# Design review: a nanobody against a DUF6197 family protein

Target, a DUF6197 family protein from Mycobacteroides chelonae (possibly one domain of it): MSEKTVVEILEGGLDYLRKNGWRRGDFGYENPGDTCKAFALGAIYAAGEVPAGNFWGSPINIRSAVHCLNDELPSNAHGSVTYFNDAIAKRRRDVERVFARAIKKAKLDAAESATQTVEAA

Starting nanobody, numbered sequentially rather than by an antibody scheme: QVQLVETGGGLVQAGGSLRLSCVASGGTSSINEIGWFRQAPGKERDFVAGIFWYVGLTYYQDSVKGRFTISRDNAKNTVYLQMNSLKPEDTAVYYCKADSLDSSRPGRFLDVWGRGTLVTVSS

In silico complex, binder last:
Amino acid sequence: MSEKTVVEILEGGLDYLRKNGWRRGDFGYENPGDTCKAFALGAIYAAGEVPAGNFWGSPINIRSAVHCLNDELPSNAHGSVTYFNDAIAKRRRDVERVFARAIKKAKLDAAESATQTVEAA
Amino acid sequence: QVQLVETGGGLVQAGGSLRLSCVASGGTSSINEIGWFRQAPGKERDFVAGIFWYVGLTYYQDSVKGRFTISRDNAKNTVYLQMNSLKPEDTAVYYCKADSLDSSRPGRFLDVWGRGTLVTVSS
């Protein structure tokens, strides 16, 4: 199976939250096929179709997607989407907005990289 | 950038316990997660346990669940690995690793490794 792109993972994570719901306190999601409420990172694992909690063995694009979210956080979140999810966000919409900003940025970066590759060739 | 230093390794009899420490310094505000890895002689470096820096959620490799506990002391910027009921197959160099934000590019990350600490479990 082809590795999912950062954009696909971010979009899949947002879709997961909208379809299945949002939570705090733990991943919510554990294994591919689950449809439980999840916090932001759990939704990313679900989109990547990998088990939760195996971040260090996860495909590199899952880690990159998490850091795309981290880049879109307010300063009081310390660059941590997990902290934002559990301590800062008040509603699912607050987390969805971070996903939406990260998706927009990731799409722009992907388009820019594709243009640079064509020009260099 | 984040710097990590492991301490607490040594020689211990099977069934014994050790507590490893990983002290983080430098840009600790950029740390997302800290994990412990180990590399036994002739083997690849394998994940052992991880903890999310700010929220304290933990995750373990199946072979260490119930025997090892990862924890964090926020005030000391330190992550601990309490290793109980040690077995000879736990013999390895233990490394701590940080997953941190790479400030040079959006969405990029930086893996930072400590130097490692040797744990030897004799039978």
């Amino acid at each position: 199976m082809s590795e999912k792109t950062v954009v696909e993972i971010l979009e899949g994570g947002l879709d997961y939250l909208r379809k299945n719901g949002w939570r705090r306190g733990d991943f919510g999601y554990e294994n591919p096929g689950d449809t439980c409420k999840a916090f932001a990172l759990g939704a990313i694992y679900a989109a990547g179709e990998v088990p939760a909690g195996n971040f260090w063995g996860s495909p590199i694009n899952i880690r990159s997607a998490v850091h795309c979210l981290n880049d879109e956080l307010p300063s009081n979140a310390h660059g941590s989407v997990t902290y934002f999810n559990d301590a800062i966000a008040k509603r699912r919409r607050d987390v969805e907005r971070v996903f939406a900003r990260a998706i927009k940025k990731a799409k722009l970066d992907a388009a820019e990289s594709a243009t640079q590759t064509v020009e260099a060739a | 950038q984040v710097q990590l230093v492991e301490t607490g390794g040594g020689l211990v009899q099977a069934g014994g316990s050790l507590r490893l420490s990983c002290v983080a310094s430098g840009g600790t505000s950029s740390i997302n997660e800290i994990g412990w890895f180990r590399q036994a002689p002739g083997k690849e470096r394998d994940f052992v346990a991880g903890i999310f820096w700010y929220v304290g959620l933990t995750y373990y490799q199946d072979s260490v669940k119930g025997r090892f506990t990862i924890s964090r002391d926020n005030a000391k910027n330190t992550v601990y690995l309490q290793m109980n009921s040690l077995k000879p197959e736990d013999t390895a160099v233990y490394y701590c690793k940080a997953d941190s934000l790479d400030s040079s590019r959006p969405g990029r990350f930086l893996d930072v490794w400590g130097r490692g600490t040797l744990v030897t479990v004799s039978s």

Binding was never measured; every structure and outcome here is a computed prediction.

## 1. N32L

N32L was predicted to be unfavorable for binding. The binder's Asn32, in CDR1, only grazed target Phe55, His67 and Asn70, and with leucine the binder could not be placed reliably. Such light contacts did not explain the loss.

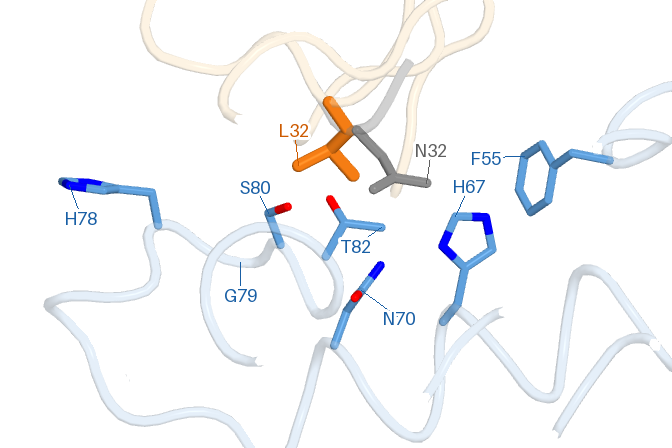
N32L near target Phe55, His67 and Asn70, with the old side chain gray, the new one orange and target residues blue. These views use one predicted model apiece and draw its polar contacts as dashes; the text follows the consensus of the predictions, so the two can differ.

## 2. V55H and F109Y

Given V55H and F109Y, the model expected improved binding. In CDR2, His55 kept valine's packing on target Thr82 and Tyr83 and added a hydrogen bond to target Asp86, which valine cannot make. In CDR3, Tyr109 retained target His67 but gave up phenylalanine's contacts with target Ile60, Arg63 and Ser64. This mutant could not separate the two effects, and both changes entered the incumbent, the best design so far.

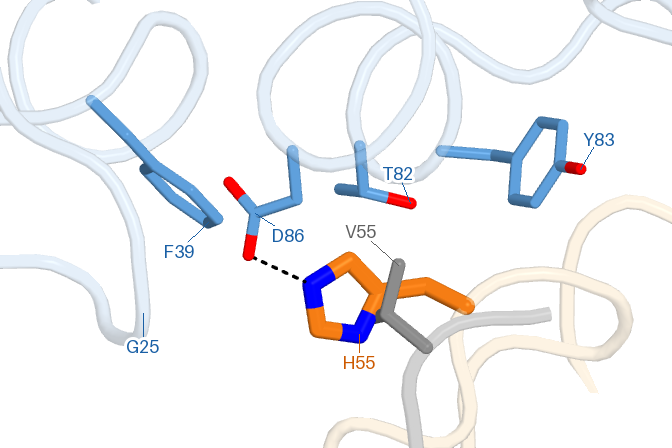
V55H beside target Thr82, Tyr83 and Asp86.

## 3. Y54N

With Y54N engineered in, the nanobody was predicted to be a far looser partner. Its CDR2 Tyr54 had rested against target His78, Ser80 and Tyr83, and the mutant had no dependable pose. A small amide probably could not replace the ring's broad surface.

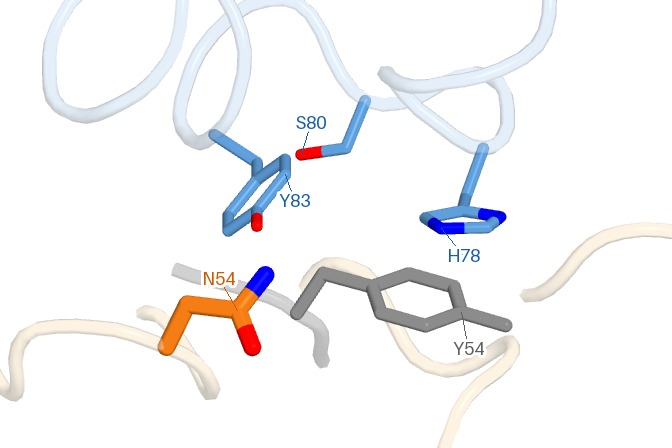
Y54N with target His78, Ser80 and Tyr83.

## 4. I34V and L57R

The predicted effect of I34V with L57R was unfavorable. In the binder, CDR1 Ile34 had brushed target Trp56, while CDR2 Leu57 lay against target Phe27 and Phe39. No convincing complex emerged. Arginine may have suited that aromatic patch poorly, but neither change was tested alone.

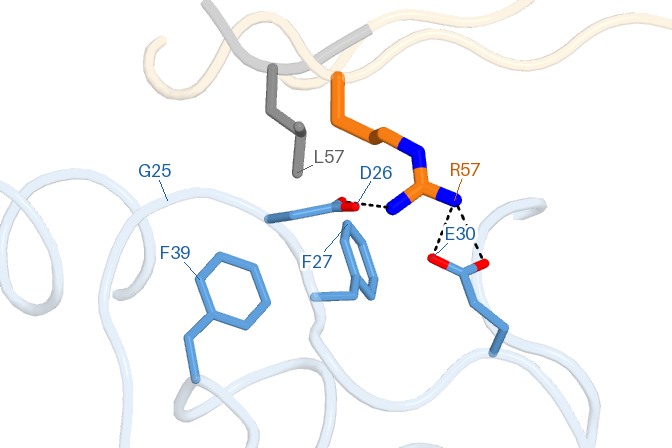
L57R near target Asp26, Phe27 and Phe39.

## 5. E33A

For E33A, the model expected greatly improved binding. The binder's Glu33, in CDR1, had pressed against target Phe55 and Trp56; alanine touched only Phe55. Binder Asn32 gained a hydrogen bond to target Asn70, and binder Phe52 reached target Phe55. Removing a long, charged side chain from beside two aromatic rings plausibly let its neighbors settle closer. Ala33 joined the incumbent.

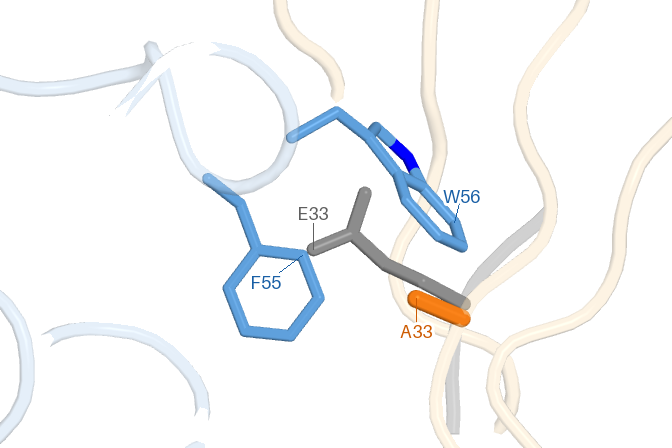
E33A next to target Phe55 and Trp56.

## 6. D99Y

D99Y made the binder a much looser partner in the prediction. Its CDR3 Asp99 had contacted target Phe55, Trp56 and His67, hydrogen-bonding to the histidine. Tyrosine kept Phe55 and Trp56 but lost His67, and binder Phe52 and His55 lost target Thr82 and Tyr83, respectively. The site apparently favored a compact carboxylate over a ring.

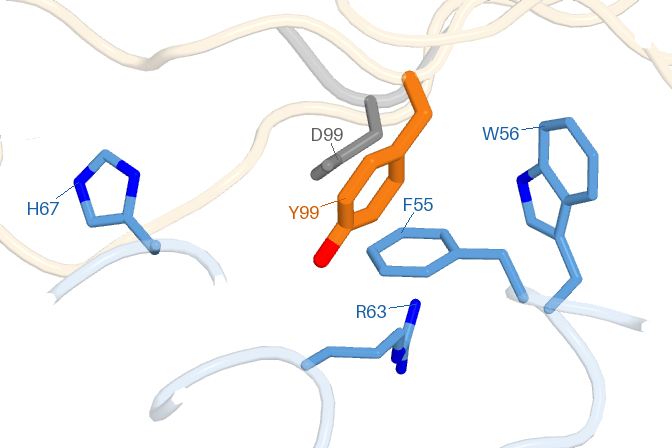
D99Y among target Phe55, Trp56, Arg63 and His67.

## 7. F52M

F52M was computed to be unfavorable for binding. The binder's CDR2 Phe52 had spanned target Leu41, Phe55 and Thr82, whereas methionine reached only Phe55. Binder Tyr59 also lost its hydrogen bond to target Trp56. A flexible hydrophobic chain seemed to fill this space less well than a flat ring.

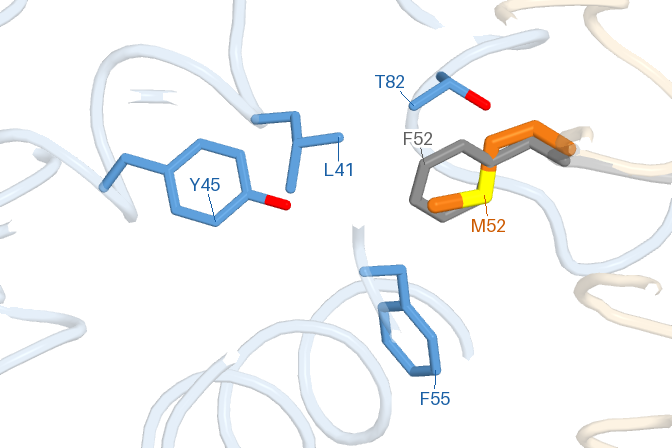
F52M with target Leu41, Phe55 and Thr82.

## 8. G35W

Given G35W, the model expected sharply diminished binding. The binder's CDR1 Gly35 had sat just within reach of target Trp56, and the mutant could not be positioned with confidence. The new indole probably took up room that the target's own tryptophan needed.

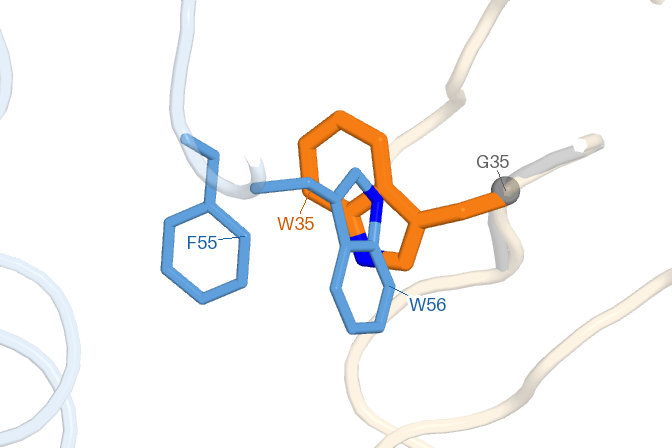
G35W, laid onto the earlier design's pose, with target Phe55 and Trp56.

## 9. A98H

Carrying A98H, the nanobody was modelled as a far looser partner. Its CDR3 Ala98 had skimmed target Trp56, and histidine made no consistent target contact. Other binder residues rearranged: Ile34 and Phe52 engaged that tryptophan, while Tyr59 lost its hydrogen bond to it. The added bulk may have acted indirectly, by disturbing the binding surface.

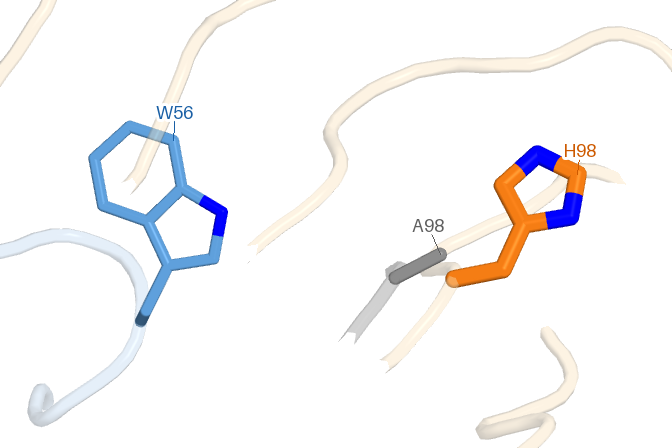
A98H near target Trp56.

## 10. Y59L

Y59L had an unfavorable predicted effect. The binder's CDR2 Tyr59 had lain along target Gly53, Phe55 and Trp56, with a hydrogen bond to Trp56. Leucine kept Gly53 and picked up target Phe27, but left both Phe55 and Trp56. Hydrophobicity alone apparently could not replace tyrosine's reach and hydroxyl.

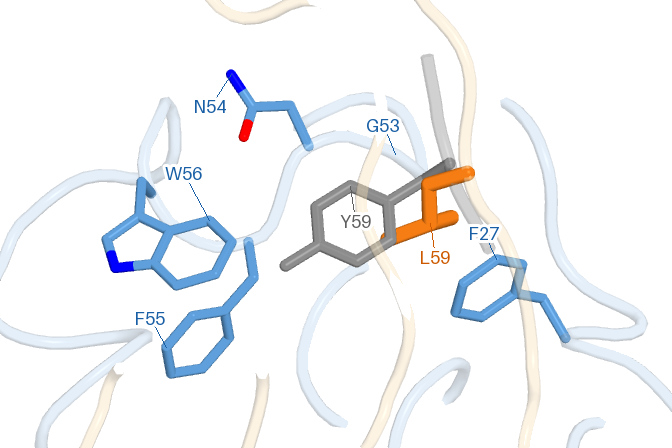
Y59L with target Phe27, Gly53, Phe55 and Trp56.

## 11. Y109S

With Y109S, the model expected binding to fall steeply. The binder's Tyr109 had leaned on target His67 and hydrogen-bonded to target Asn70; serine made only glancing contact with target Arg63 and His67. It kept a hydroxyl but lacked the ring, suggesting that this helical face needed substantial packing.

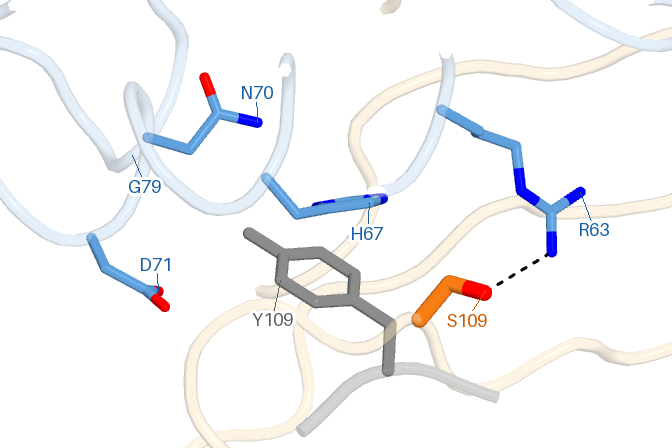
Y109S facing target Arg63, His67 and Asn70.

## 12. Y54K and L57R

Engineering in Y54K and L57R gave a much looser predicted partner. The binder adopted a different pose. Its Lys54 formed a salt bridge with target Asp71 in place of tyrosine's contacts with target His78, Ser80 and Tyr83. Its Arg57 met target Ser80, whereas leucine had touched target Asp26 and Phe39. The new charge pair did not appear to repay the lost packing, though neither change could be blamed individually.

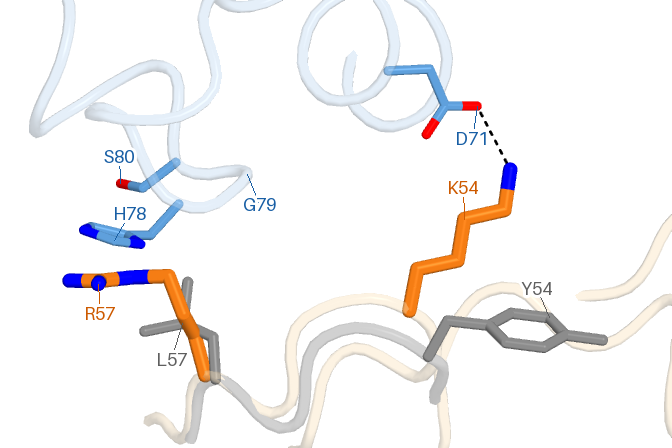
Y54K and L57R, with the old binder laid onto the new pose, near target Asp71, His78 and Ser80.

## 13. L57F

L57F was predicted to be strongly unfavorable. The binder's Phe57 exchanged leucine's contacts with target Asp26 and Phe39 for target Phe27. Binder Phe47, in the framework, lost target Trp56, and binder Tyr59 lost its hydrogen bond to the same residue. The larger ring may have shifted the binder off its seat around that tryptophan.

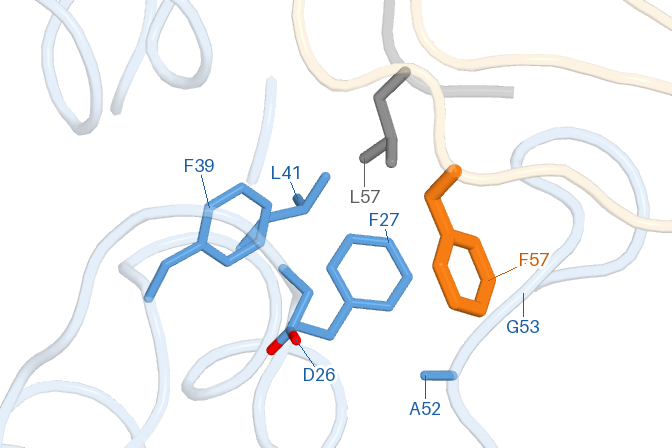
L57F beside target Asp26, Phe27 and Phe39.

## 14. Y59K

Given Y59K, the model expected greatly diminished binding. The binder's lysine still reached target Gly53 and Trp56, but without tyrosine's Phe55 contact or hydrogen bond, and binder Asp99 lost target Trp56. As with leucine, the missing ring and hydroxyl probably mattered, and a charge beside aromatic surface may have added to the cost.

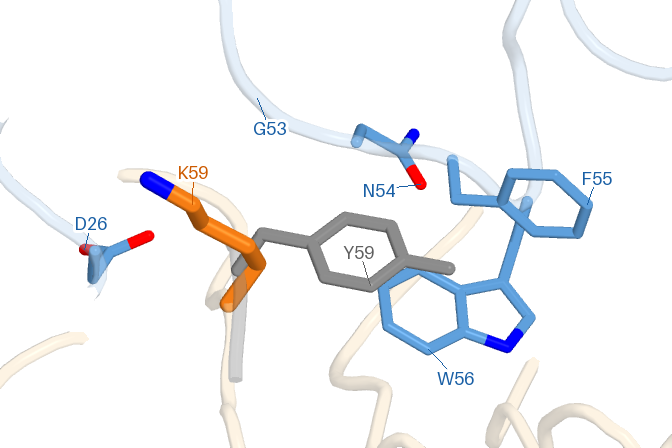
Y59K with target Gly53, Phe55 and Trp56.

## 15. A33M

A33M left the nanobody a looser predicted partner. Like the original glutamate, the binder's Met33 touched target Trp56 as well as Phe55. Binder Phe52 and Tyr59 both lost target Phe55, and Tyr59 lost its hydrogen bond to target Trp56. Since an uncharged chain also trailed alanine, size seemed to matter here, and not charge alone.

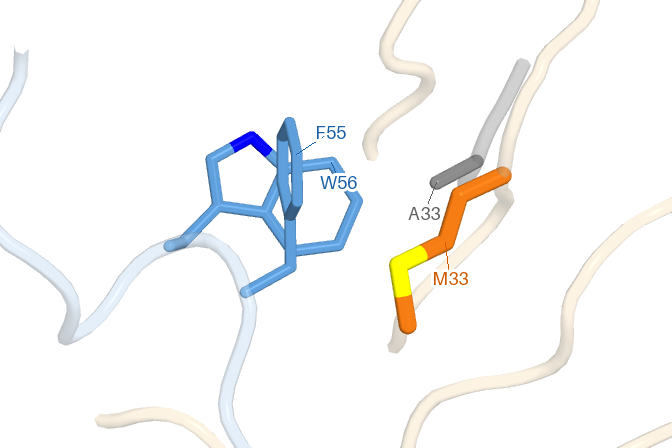
A33M against target Phe55 and Trp56.

## 16. D99Q

The computed effect of D99Q was highly unfavorable. The binder's aspartate had packed against target Phe55 and Trp56 and hydrogen-bonded to target His67; glutamine yielded no trustworthy pose. Together with the tyrosine mutant, this suggested a need for short length, negative charge near target Arg63, or both.

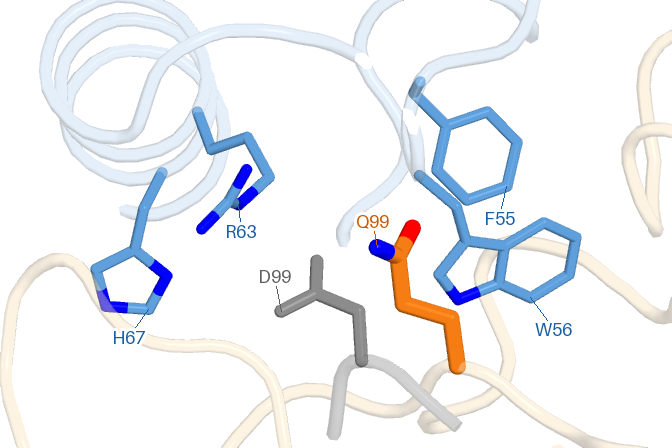
D99Q amid target Phe55, Trp56, Arg63 and His67.

## 17. Y109F

For Y109F, the model expected improved binding. The binder's restored Phe109 gave up the hydrogen bond to target Asn70 but regained target Ile60, Arg63 and Ser64 alongside His67. Binder Leu101 also picked up target Asn70 and Gly79. Broad packing apparently outweighed the polar bond, and the mutant became the incumbent. The reversal also suggested that V55H had driven the gain in mutant 2, although Ala33 had been added since.

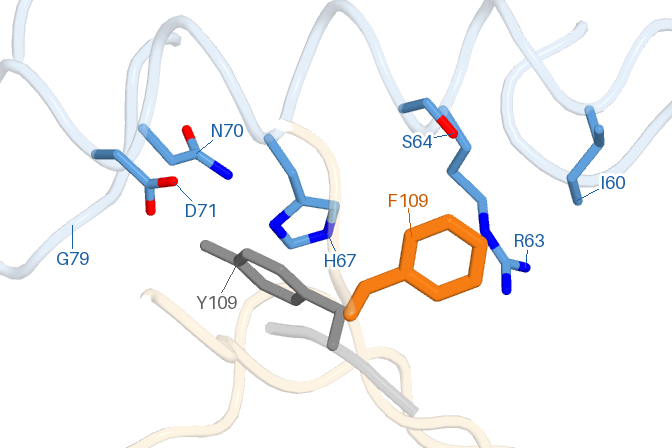
Y109F with target Ile60, Arg63, Ser64, His67 and Asn70.

## The best design

Mutant 17 was the best overall, differing from the start only by E33A and V55H. It was predicted to bind far better than the start, with a confidently modelled interface.

Final sequence: QVQLVETGGGLVQAGGSLRLSCVASGGTSSINAIGWFRQAPGKERDFVAGIFWYHGLTYYQDSVKGRFTISRDNAKNTVYLQMNSLKPEDTAVYYCKADSLDSSRPGRFLDVWGRGTLVTVSS

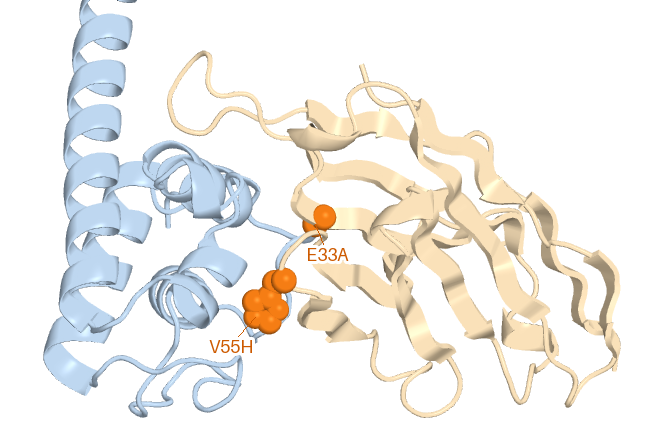
The whole final complex, with the target pale blue, the binder pale orange and the side chains that differ from the start as orange spheres.

## What the predictions favored

The interface centered on target Phe55 and Trp56. Around them, the predictions favored aromatic rings at binder Phe52 and Tyr59, the latter hydrogen-bonding, and small residues at binder Ala33, Gly35 and Ala98. Binder Phe37 and Phe47 also packed on the tryptophan but were never varied.

Along the helix bearing target Arg63 and His67, the model preferred a short acid at binder position 99, which formed a salt bridge to the arginine in the final design. At binder position 109 it preferred phenylalanine to tyrosine, and tyrosine to serine. Near target Tyr83 and Asp86, it favored a ring at binder Tyr54 and, on less direct evidence, a hydrogen-bonding histidine at 55. No mutant improved on binder Leu57 against target Asp26 and Phe39, or on binder Asn32.

The predictions argued against adding bulk near target Trp56, removing the binder's contacting rings, and placing lysine or arginine at binder positions 54, 57 or 59, though those at 54 and 57 were tested only in paired changes.